# Reading a nanobody's interface with phosphoribosyl-AMP cyclohydrolase

The surface that this nanobody covers on phosphoribosyl-AMP cyclohydrolase runs from the end of a helix, across several strands, to the neighboring loops. It mixes charged side chains with small hydrophobic patches and exposed backbone.

Target sequence: MAFDPASLTFDANGLIPAVAQDHATGEVLMMAWMNAEAVARTVETGCVTYWSRSRQAFWVKGETSGHVQRLIELRIDCDRDCLLLLIEQEGPACHTNRRSCFYTALREGEERIILDPMV

Starting nanobody: EVQLVESGGGLVQAGGSLRLSCAASGFTSSRRVEYWYRQAPGKEREWVAAILLDGSIKYADSVKGRFTISRDNSKNTVYLQMNSLKPEDTAVYYCNVGEWPSPLRATYYWGQGTQVTVSS

Predicted complex (target, then binder):
């Protein structure tokens, strides 16, 4: 059965959240948004493409930094309103030069930085 | 078994040209993505050029207009033509190929790399 991006449940703004996960380690790297065309481009090219509401434009994660996200597998959650992207990515996934955008943990009632920038 | 063998690296003066080759074997699917990456000493590997699943071609901004990626399906080989080389292009260049899943999830394979050194 062929996949149709229109079969997904997009929010009122025509967007679906997509979580990027390192396929090898299981580390959750980042979350961003896709419209239906961004989903289609990701599946059709194998290179992860997001949608930026602020720029009203597609963006290929890592295109400028050289750390593009290569799709291993796209998974759809049970309500079809969230995507999990298993990916390969060299280097940092975050604009802070950290492996993951989830580098601040709430521990013992305090915010703690738990990942350092990569060099 | 999948094998990727890069060749064509070497020493070249700034402004010169090199053509890298990546000979591929052992793939079971025709749905593939082909990438060139490079790694300078002390840096993470970075993307250089790609041929995506739909056949579209993309380049990193640092190499646009100077590098050309191409594929010869009859030889199962991917090329990187590098023109107007600069000292900052000095790196180990890696072939990276993903086999896209119809019927399986993608698997990505790396070659061993070929050294490119651009002298000023």
């Amino acid at each position: 059965m062929a996949f149709d991006p229109a079969s997904l449940t997009f929010d009122a703004n025509g967007l679906i959240p997509a979580v990027a996960q390192d396929h090898a380690t299981g580390e959750v790297l980042m979350m961003a948004w896709m419209n239906a065309e961004a989903v289609a481009r990701t599946v059709e090219t194998g290179c992860v493409t997001y949608w930026s509401r602020s720029r009203q434009a597609f963006w290929v994660k890592g295109e400028t930094s050289g750390h593009v996200q290569r799709l291993i597998e796209l998974r759809i959650d049970c309500d079809r309103d969230c995507l999990l992207l298993l990916i390969e990515q060299e280097g940092p996934a975050c604009h802070t030069n950290r492996r993951s955008c989830f580098y601040t943990a709430l521990r013992e009632g305090e915010e703690r930085i738990i990942l350092d920038p990569m060099v | 078994e999948v094998q990727l063998v890069e060749s064509g690296g070497g020493l070249v003066q700034a402004g010169g040209s090199l053509r890298l080759s990546c000979a591929a074997s052992g793939f079971t699917s025709s749905r593939r993505v082909e990438y060139w990456y490079r790694q300078a000493p002390g840096k993470e590997r970075e993307w250089v050029a790609a041929i995506l699943l739909d056949g579209s071609i993309k380049y990193a901004d640092s190499v646009k207009g100077r590098f050309t990626i191409s594929r010869d399906n009859s030889k199962n080989t991917v090329y990187l033509q590098m023109n107007s080389l600069k000292p900052e292009d000095t790196a180990v260049y890696y072939c990276n190929v993903g086999e896209w899943p119809s019927p399986l999830r993608a698997t990505y394979y790396w070659g061993q790399g070929t050294q490119v050194t651009v002298s000023s």

Numbering is sequential along each chain and follows no antibody scheme. The binder's CDR2 loop meets the helix end at target E44 and T45, while CDR3 lies along the target strand from R70 to E73. Binder Y35, in CDR1, also meets target R70, and the framework covers the loops around target G66 and E90.

All structures and effects described here are computed predictions, and none has been checked by experiment. Each trial alters the running best, initially the starting nanobody, and is compared with it.

## Trial 1: A to G at position 106

Q: What happens when binder A106, in CDR3, loses its methyl group?

A: Predicted affinity decreases sharply. Alanine rests against target I72, and their backbones share a hydrogen bond. The glycine variant cannot be placed reliably on the target, perhaps because a more flexible backbone holds that pairing poorly.

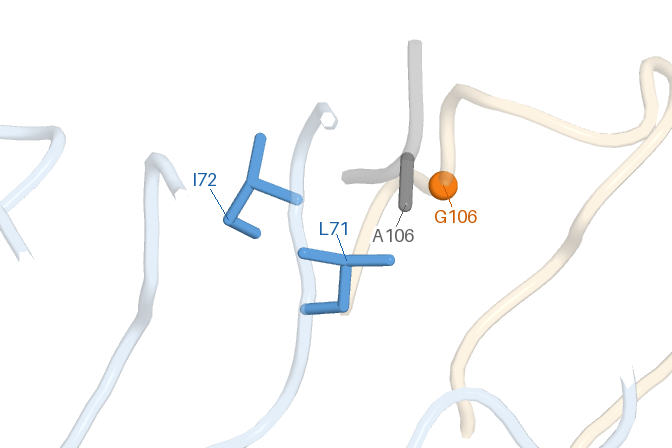
A to G at position 106 beside target L71 and I72, with the old side chain gray, the new one orange and target residues blue. In every panel, a dashed line is a polar contact in that particular model; the discussion ignores those that don't recur across predictions.

## Trial 2: L to Y at position 53

Q: How does an aromatic ring fare in place of binder L53, in CDR2?

A: The variant is a much poorer predicted binder. Leucine lies against target E44 and T45, with a hydrogen bond between its backbone and that of T45. Tyrosine yields no dependable pose, and its ring may be too bulky for the helix end.

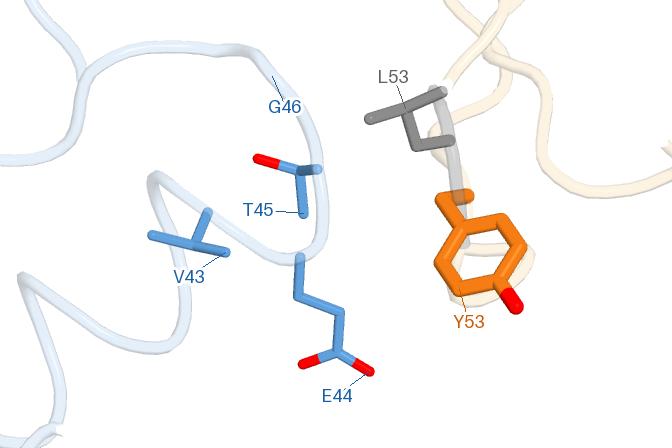
L to Y at position 53, with target V43, E44, T45 and G46.

## Trial 3: D to Y at position 54

Q: And if tyrosine replaces the next binder residue, D54?

A: The calculation strongly disfavors it. Aspartate only grazes target E44 and T45, yet the variant's placement becomes uncertain. Such light contacts explain little, although aspartate might help shape the CDR2 turn.

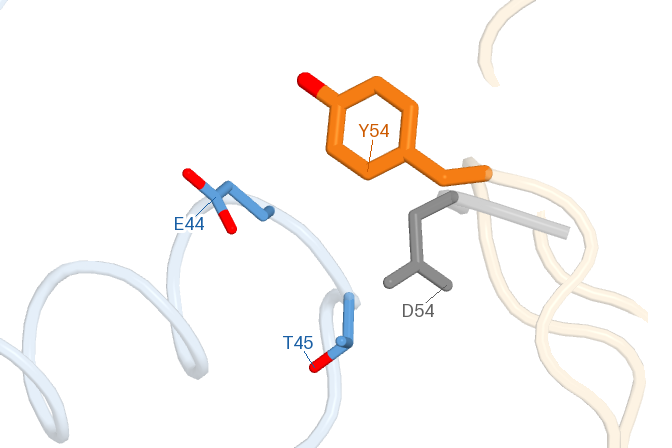
D to Y at position 54, with the variant overlaid on the earlier pose near target E44 and T45.

## Trial 4: N to I at position 96

Q: Binder N96 sits at the base of CDR3. What does hydrophobic isoleucine do there?

A: It is expected to reduce affinity greatly. Asparagine hydrogen-bonds to target R70, which isoleucine's side chain cannot do. No convincing complex emerges, plausibly because the arginine loses a polar partner.

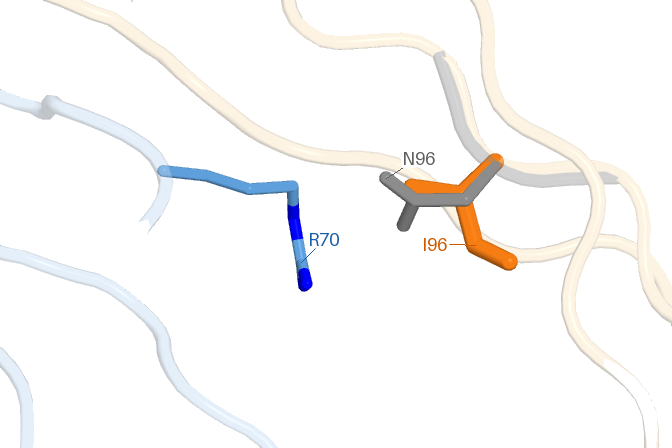
N to I at position 96, with the variant superimposed on the earlier pose beside target R70.

## Trial 5: P to R at position 101

Q: What follows when binder P101, in CDR3, becomes a flexible, positive arginine?

A: Predicted affinity increases, and this variant becomes the running best. Neither residue touches the target consistently, so contacts do not explain the gain. Altered loop flexibility or distant attraction to the target's glutamates could contribute.

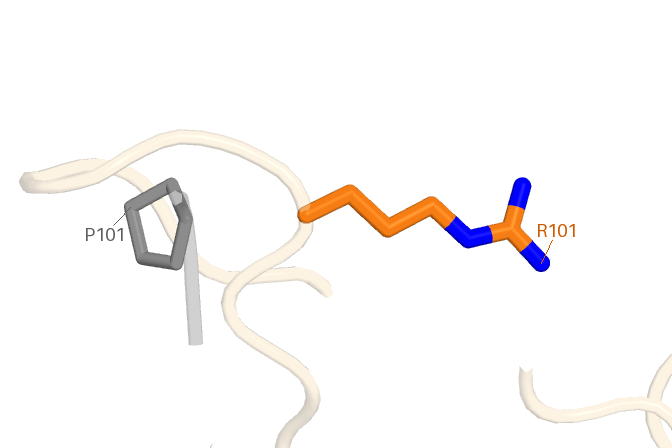
P to R at position 101, with the old binder overlaid on the new pose and no target residue near enough to draw.

## Trial 6: K to M at position 58

Q: Methionine is long like lysine, but uncharged. How does it compare with binder K58, in CDR2?

A: The variant is predicted to bind better, and M58 is carried forward. Lysine forms a salt bridge with target E63 in the starting design but only brushes it in the running best. Methionine instead settles against target V60, suggesting that hydrophobic contact is worth more here than a loose charge pair.

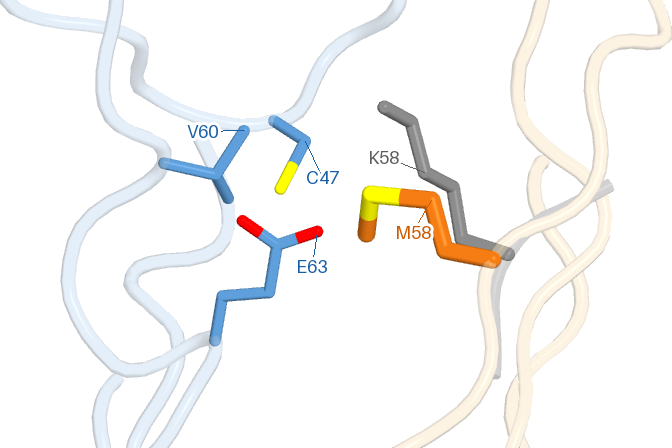
K to M at position 58, with target C47, V60 and E63.

## Trial 7: V to P at position 33 and M to K at position 58

Q: What if proline replaces binder V33, in CDR1, while lysine returns to position 58?

A: The pair is disfavored by the calculation. Proline loses valine's faint contact with target T45, and lysine trades the contact with target V60 for a salt bridge to E63. Among other shifts, binder Y108 stops pressing against target L71. Neither substitution can be blamed alone.

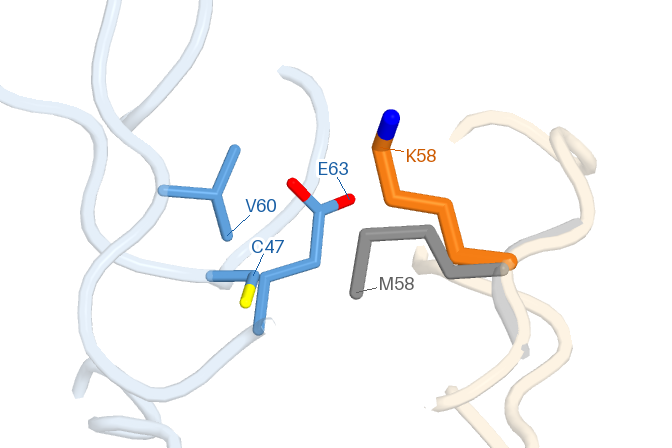
M to K at position 58, with target C47, V60 and E63.

## Trial 8: G to D at position 55 and P to G at position 103

Q: Binder G55 in CDR2 becomes aspartate, and P103 in CDR3 becomes glycine. Which way does the prediction move?

A: Together they are expected to enhance affinity, and both join R101 and M58 in the running best. Neither position has a lasting target contact, before or after. Elsewhere, binder A106 gains close contact with target I72, while binder R105 loses a salt bridge to target E73. The effect may therefore work through loop shape, with each substitution's share unknown.

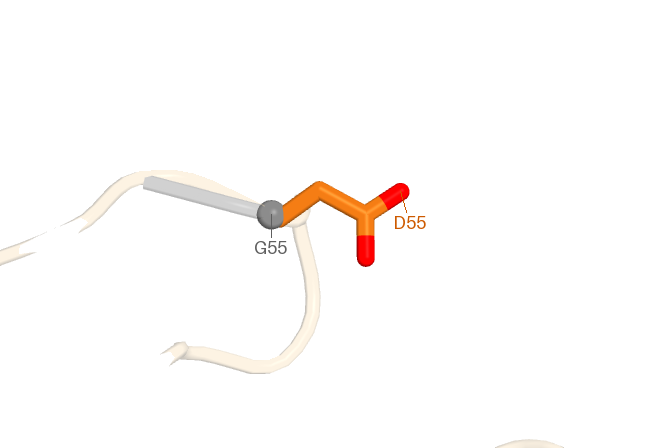
G to D at position 55, with no target residue near enough to draw.

## Trial 9: D to S at position 54

Q: How does small, neutral serine serve in place of binder D54?

A: Predicted affinity decreases steeply. Both residues merely skim target E44 and T45, so contacts offer no explanation. With tyrosine also disfavored, a role for aspartate in shaping the loop seems more likely than a simple size limit.

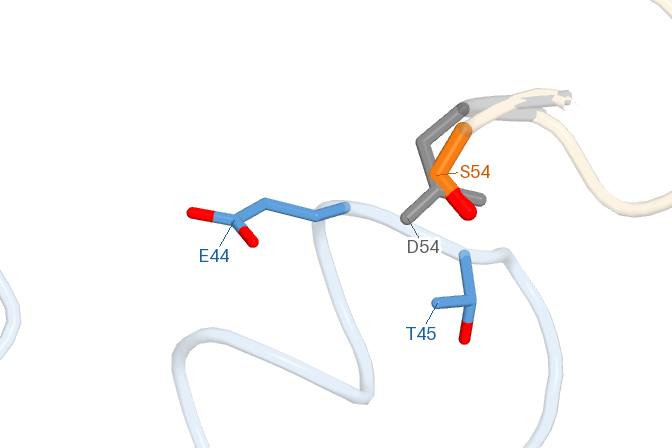
D to S at position 54, beside target E44 and T45.

## Trial 10: Y to H at position 35

Q: What comes of exchanging binder Y35 for the smaller ring of histidine?

A: The variant is predicted to bind much worse. Histidine still lies against target R70, as tyrosine does, but binder Y37, E44 and E46 lose their contacts with target E90, G91 and G66, respectively. Tyrosine may help seat the whole framework face.

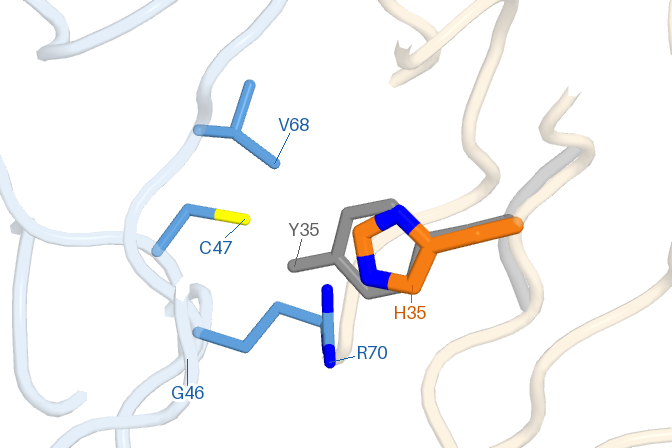
Y to H at position 35, with target G46, C47, V68 and R70.

## Trial 11: Y to W at position 35 and S to I at position 56

Q: What about a larger ring at binder position 35, together with isoleucine for S56 in CDR2?

A: This combination is heavily disfavored by the calculation. Tryptophan reaches target V68 as well as R70, while position 56 stays in marginal contact with target T45. Although some polar contacts appear, binder N96 and Y108 lose their snug fit against target R70 and L71, and binder D54 approaches the like-charged target E44. The ring may displace its neighbors, but its effect is not isolated.

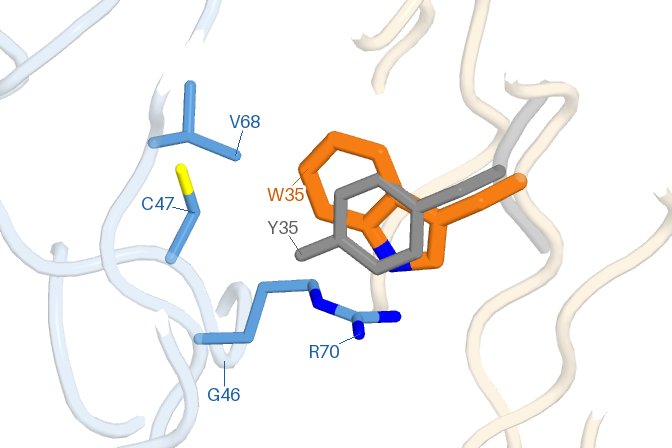
Y to W at position 35, with target G46, C47, V68 and R70.

## Trial 12: M to K at position 58 and G to P at position 103

Q: What happens when binder positions 58 and 103 both revert to their starting residues?

A: The result is a far poorer predicted binder. Binder K58, R45 and R105 gain salt bridges to target E63, E90 and E73, respectively, but position 58 leaves target V60 and binder A106 loosens against target I72. The charge pairs apparently do not make up for the lost hydrophobic contacts.

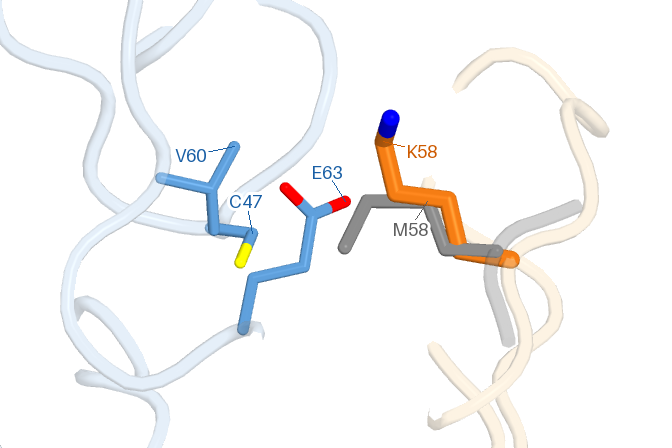
M to K at position 58, near target C47, V60 and E63.

## Trial 13: A to M at position 106

Q: How does the long side chain of methionine fare in place of binder A106?

A: It is expected to reduce affinity. Methionine keeps both the backbone hydrogen bond and the contact with target I72. Binder R105 regains its salt bridge to target E73, while binder W100 comes away from target G46, so the added bulk may shift CDR3.

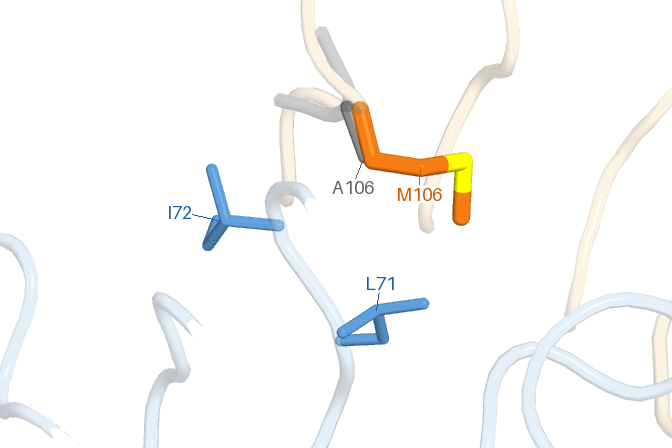
A to M at position 106, beside target L71 and I72.

## Trial 14: Y to A at position 35

Q: Suppose binder Y35 is trimmed to alanine. What then?

A: Predicted affinity decreases greatly. Alanine no longer reaches target R70. Despite some new contacts elsewhere, binder N96 also loosens against R70, and binder Y108 against target L71 and E88. The tyrosine seems to support its neighbors' contacts as well as its own.

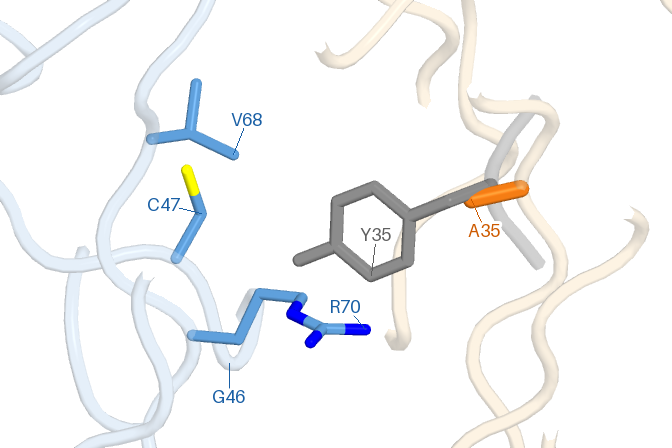
Y to A at position 35, with target G46, C47, V68 and R70.

## Trial 15: L to I at position 52

Q: Leucine and isoleucine are isomers. What does the exchange do at binder L52, in CDR2?

A: The variant is predicted to bind far worse. Leucine nestles against target T45 and C47, whereas isoleucine gives no trustworthy pose. Since their size and hydrophobicity are similar, branching nearer the backbone is the likely difficulty.

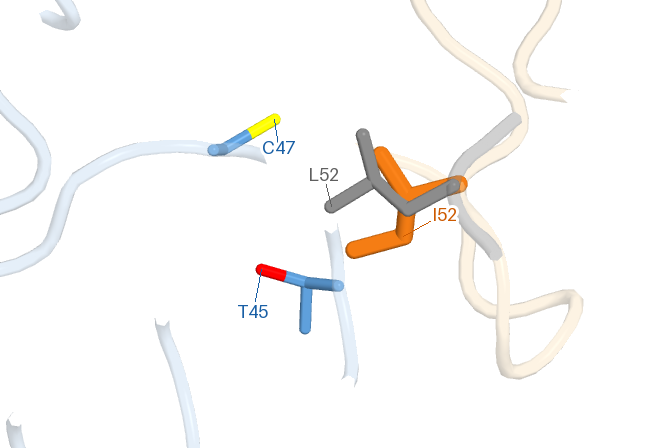
L to I at position 52, beside target T45 and C47.

## Trial 16: L to D at position 53

Q: What does a short, acidic side chain do in place of binder L53?

A: The calculation strongly disfavors it and leaves the binding arrangement unresolved. Aspartate would bring negative charge to where leucine meets target E44 and T45. Taken with the tyrosine result, this suggests a preference for a medium-sized, nonpolar side chain.

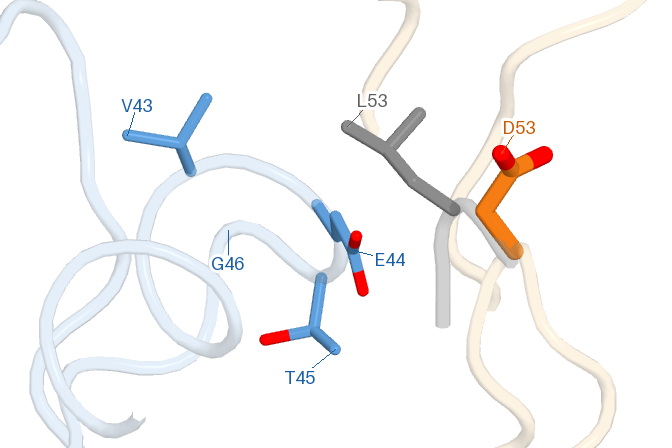
L to D at position 53, with target V43, E44, T45 and G46.

## Trial 17: Y to I at position 35

Q: How does a branched hydrophobic residue compare with binder Y35?

A: The isoleucine variant is a much poorer predicted binder, with no well-defined position on the target. Tyrosine's flat ring may suit the planar charged group of target R70. The histidine result suggests that the particular ring matters too.

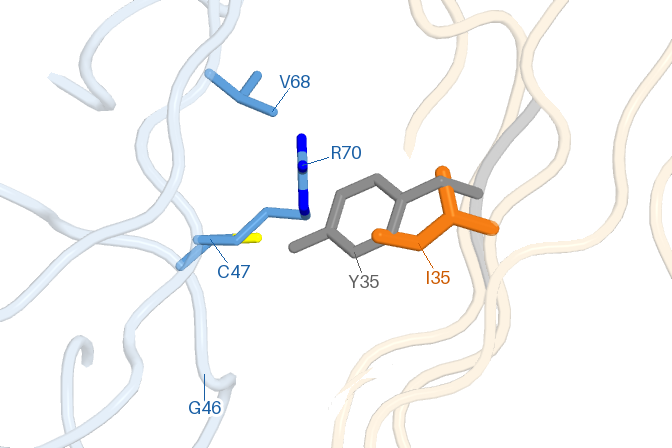
Y to I at position 35, with target G46, C47, V68 and R70.

## Trial 18: V to L at position 33 and L to R at position 52

Q: What if binder V33 grows to leucine while L52 becomes arginine?

A: The pair is expected to reduce affinity sharply. Position 33 exchanges a light touch on target T45 for contact with G46, and arginine still meets target T45 and C47. CDR3 gains some contacts, but binder L53 and N96 lose their close fit against target E44 and R70. Crowding near the helix end is possible, from either substitution or both.

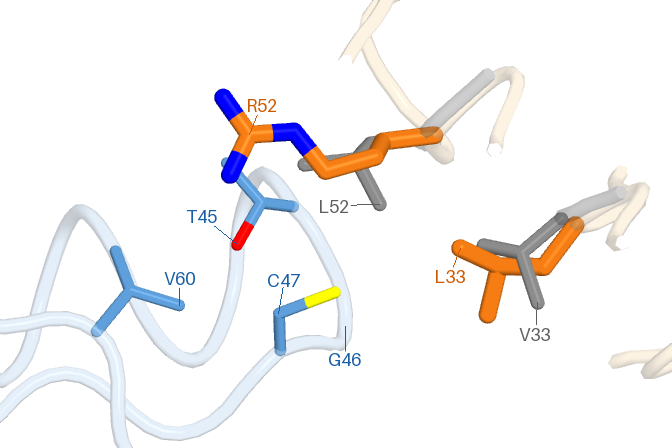
L to R at position 52 and V to L at position 33, with target T45, G46, C47 and V60.

## The resulting design

The overall best is the design from trial 8, which is predicted to bind far better than the start and has a confidently modelled interface. It carries G to D at position 55, K to M at position 58, P to R at position 101 and P to G at position 103.

Final nanobody: EVQLVESGGGLVQAGGSLRLSCAASGFTSSRRVEYWYRQAPGKEREWVAAILLDDSIMYADSVKGRFTISRDNSKNTVYLQMNSLKPEDTAVYYCNVGEWRSGLRATYYWGQGTQVTVSS

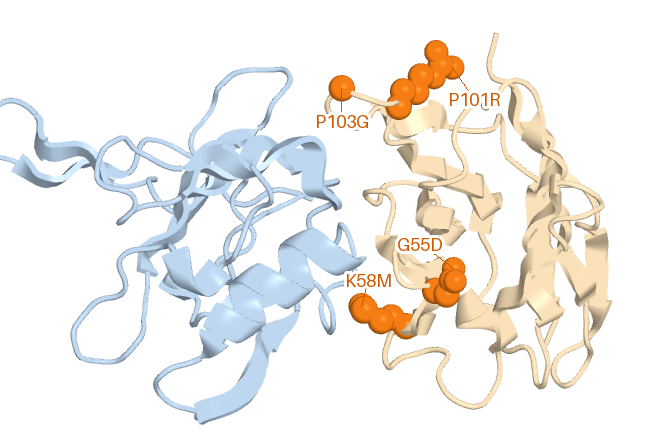
The whole final complex, with the target pale blue, the binder pale orange and side chains that differ from the start as orange spheres.

## What this target wants from a binder

Around target R70, the predictions favor tyrosine at binder position 35 and a hydrogen-bonding asparagine at 96. Beside target I72, they favor alanine at 106 over both glycine and methionine. Binder Y37, W47, Y108 and W110 add aromatic contacts in the modelled interface, although no trial varies them.

At the helix end, the predictions favor leucines at binder positions 52 and 53, with aspartate at 54. Methionine is preferred to lysine at 58, facing target V60. Away from direct contact, they favor binder R101, and D55 together with G103.

The changes to avoid, on these predictions, are replacing binder Y35, removing the polar group at 96, altering positions 52 to 54 even conservatively, and giving up close hydrophobic contact for extra salt bridges.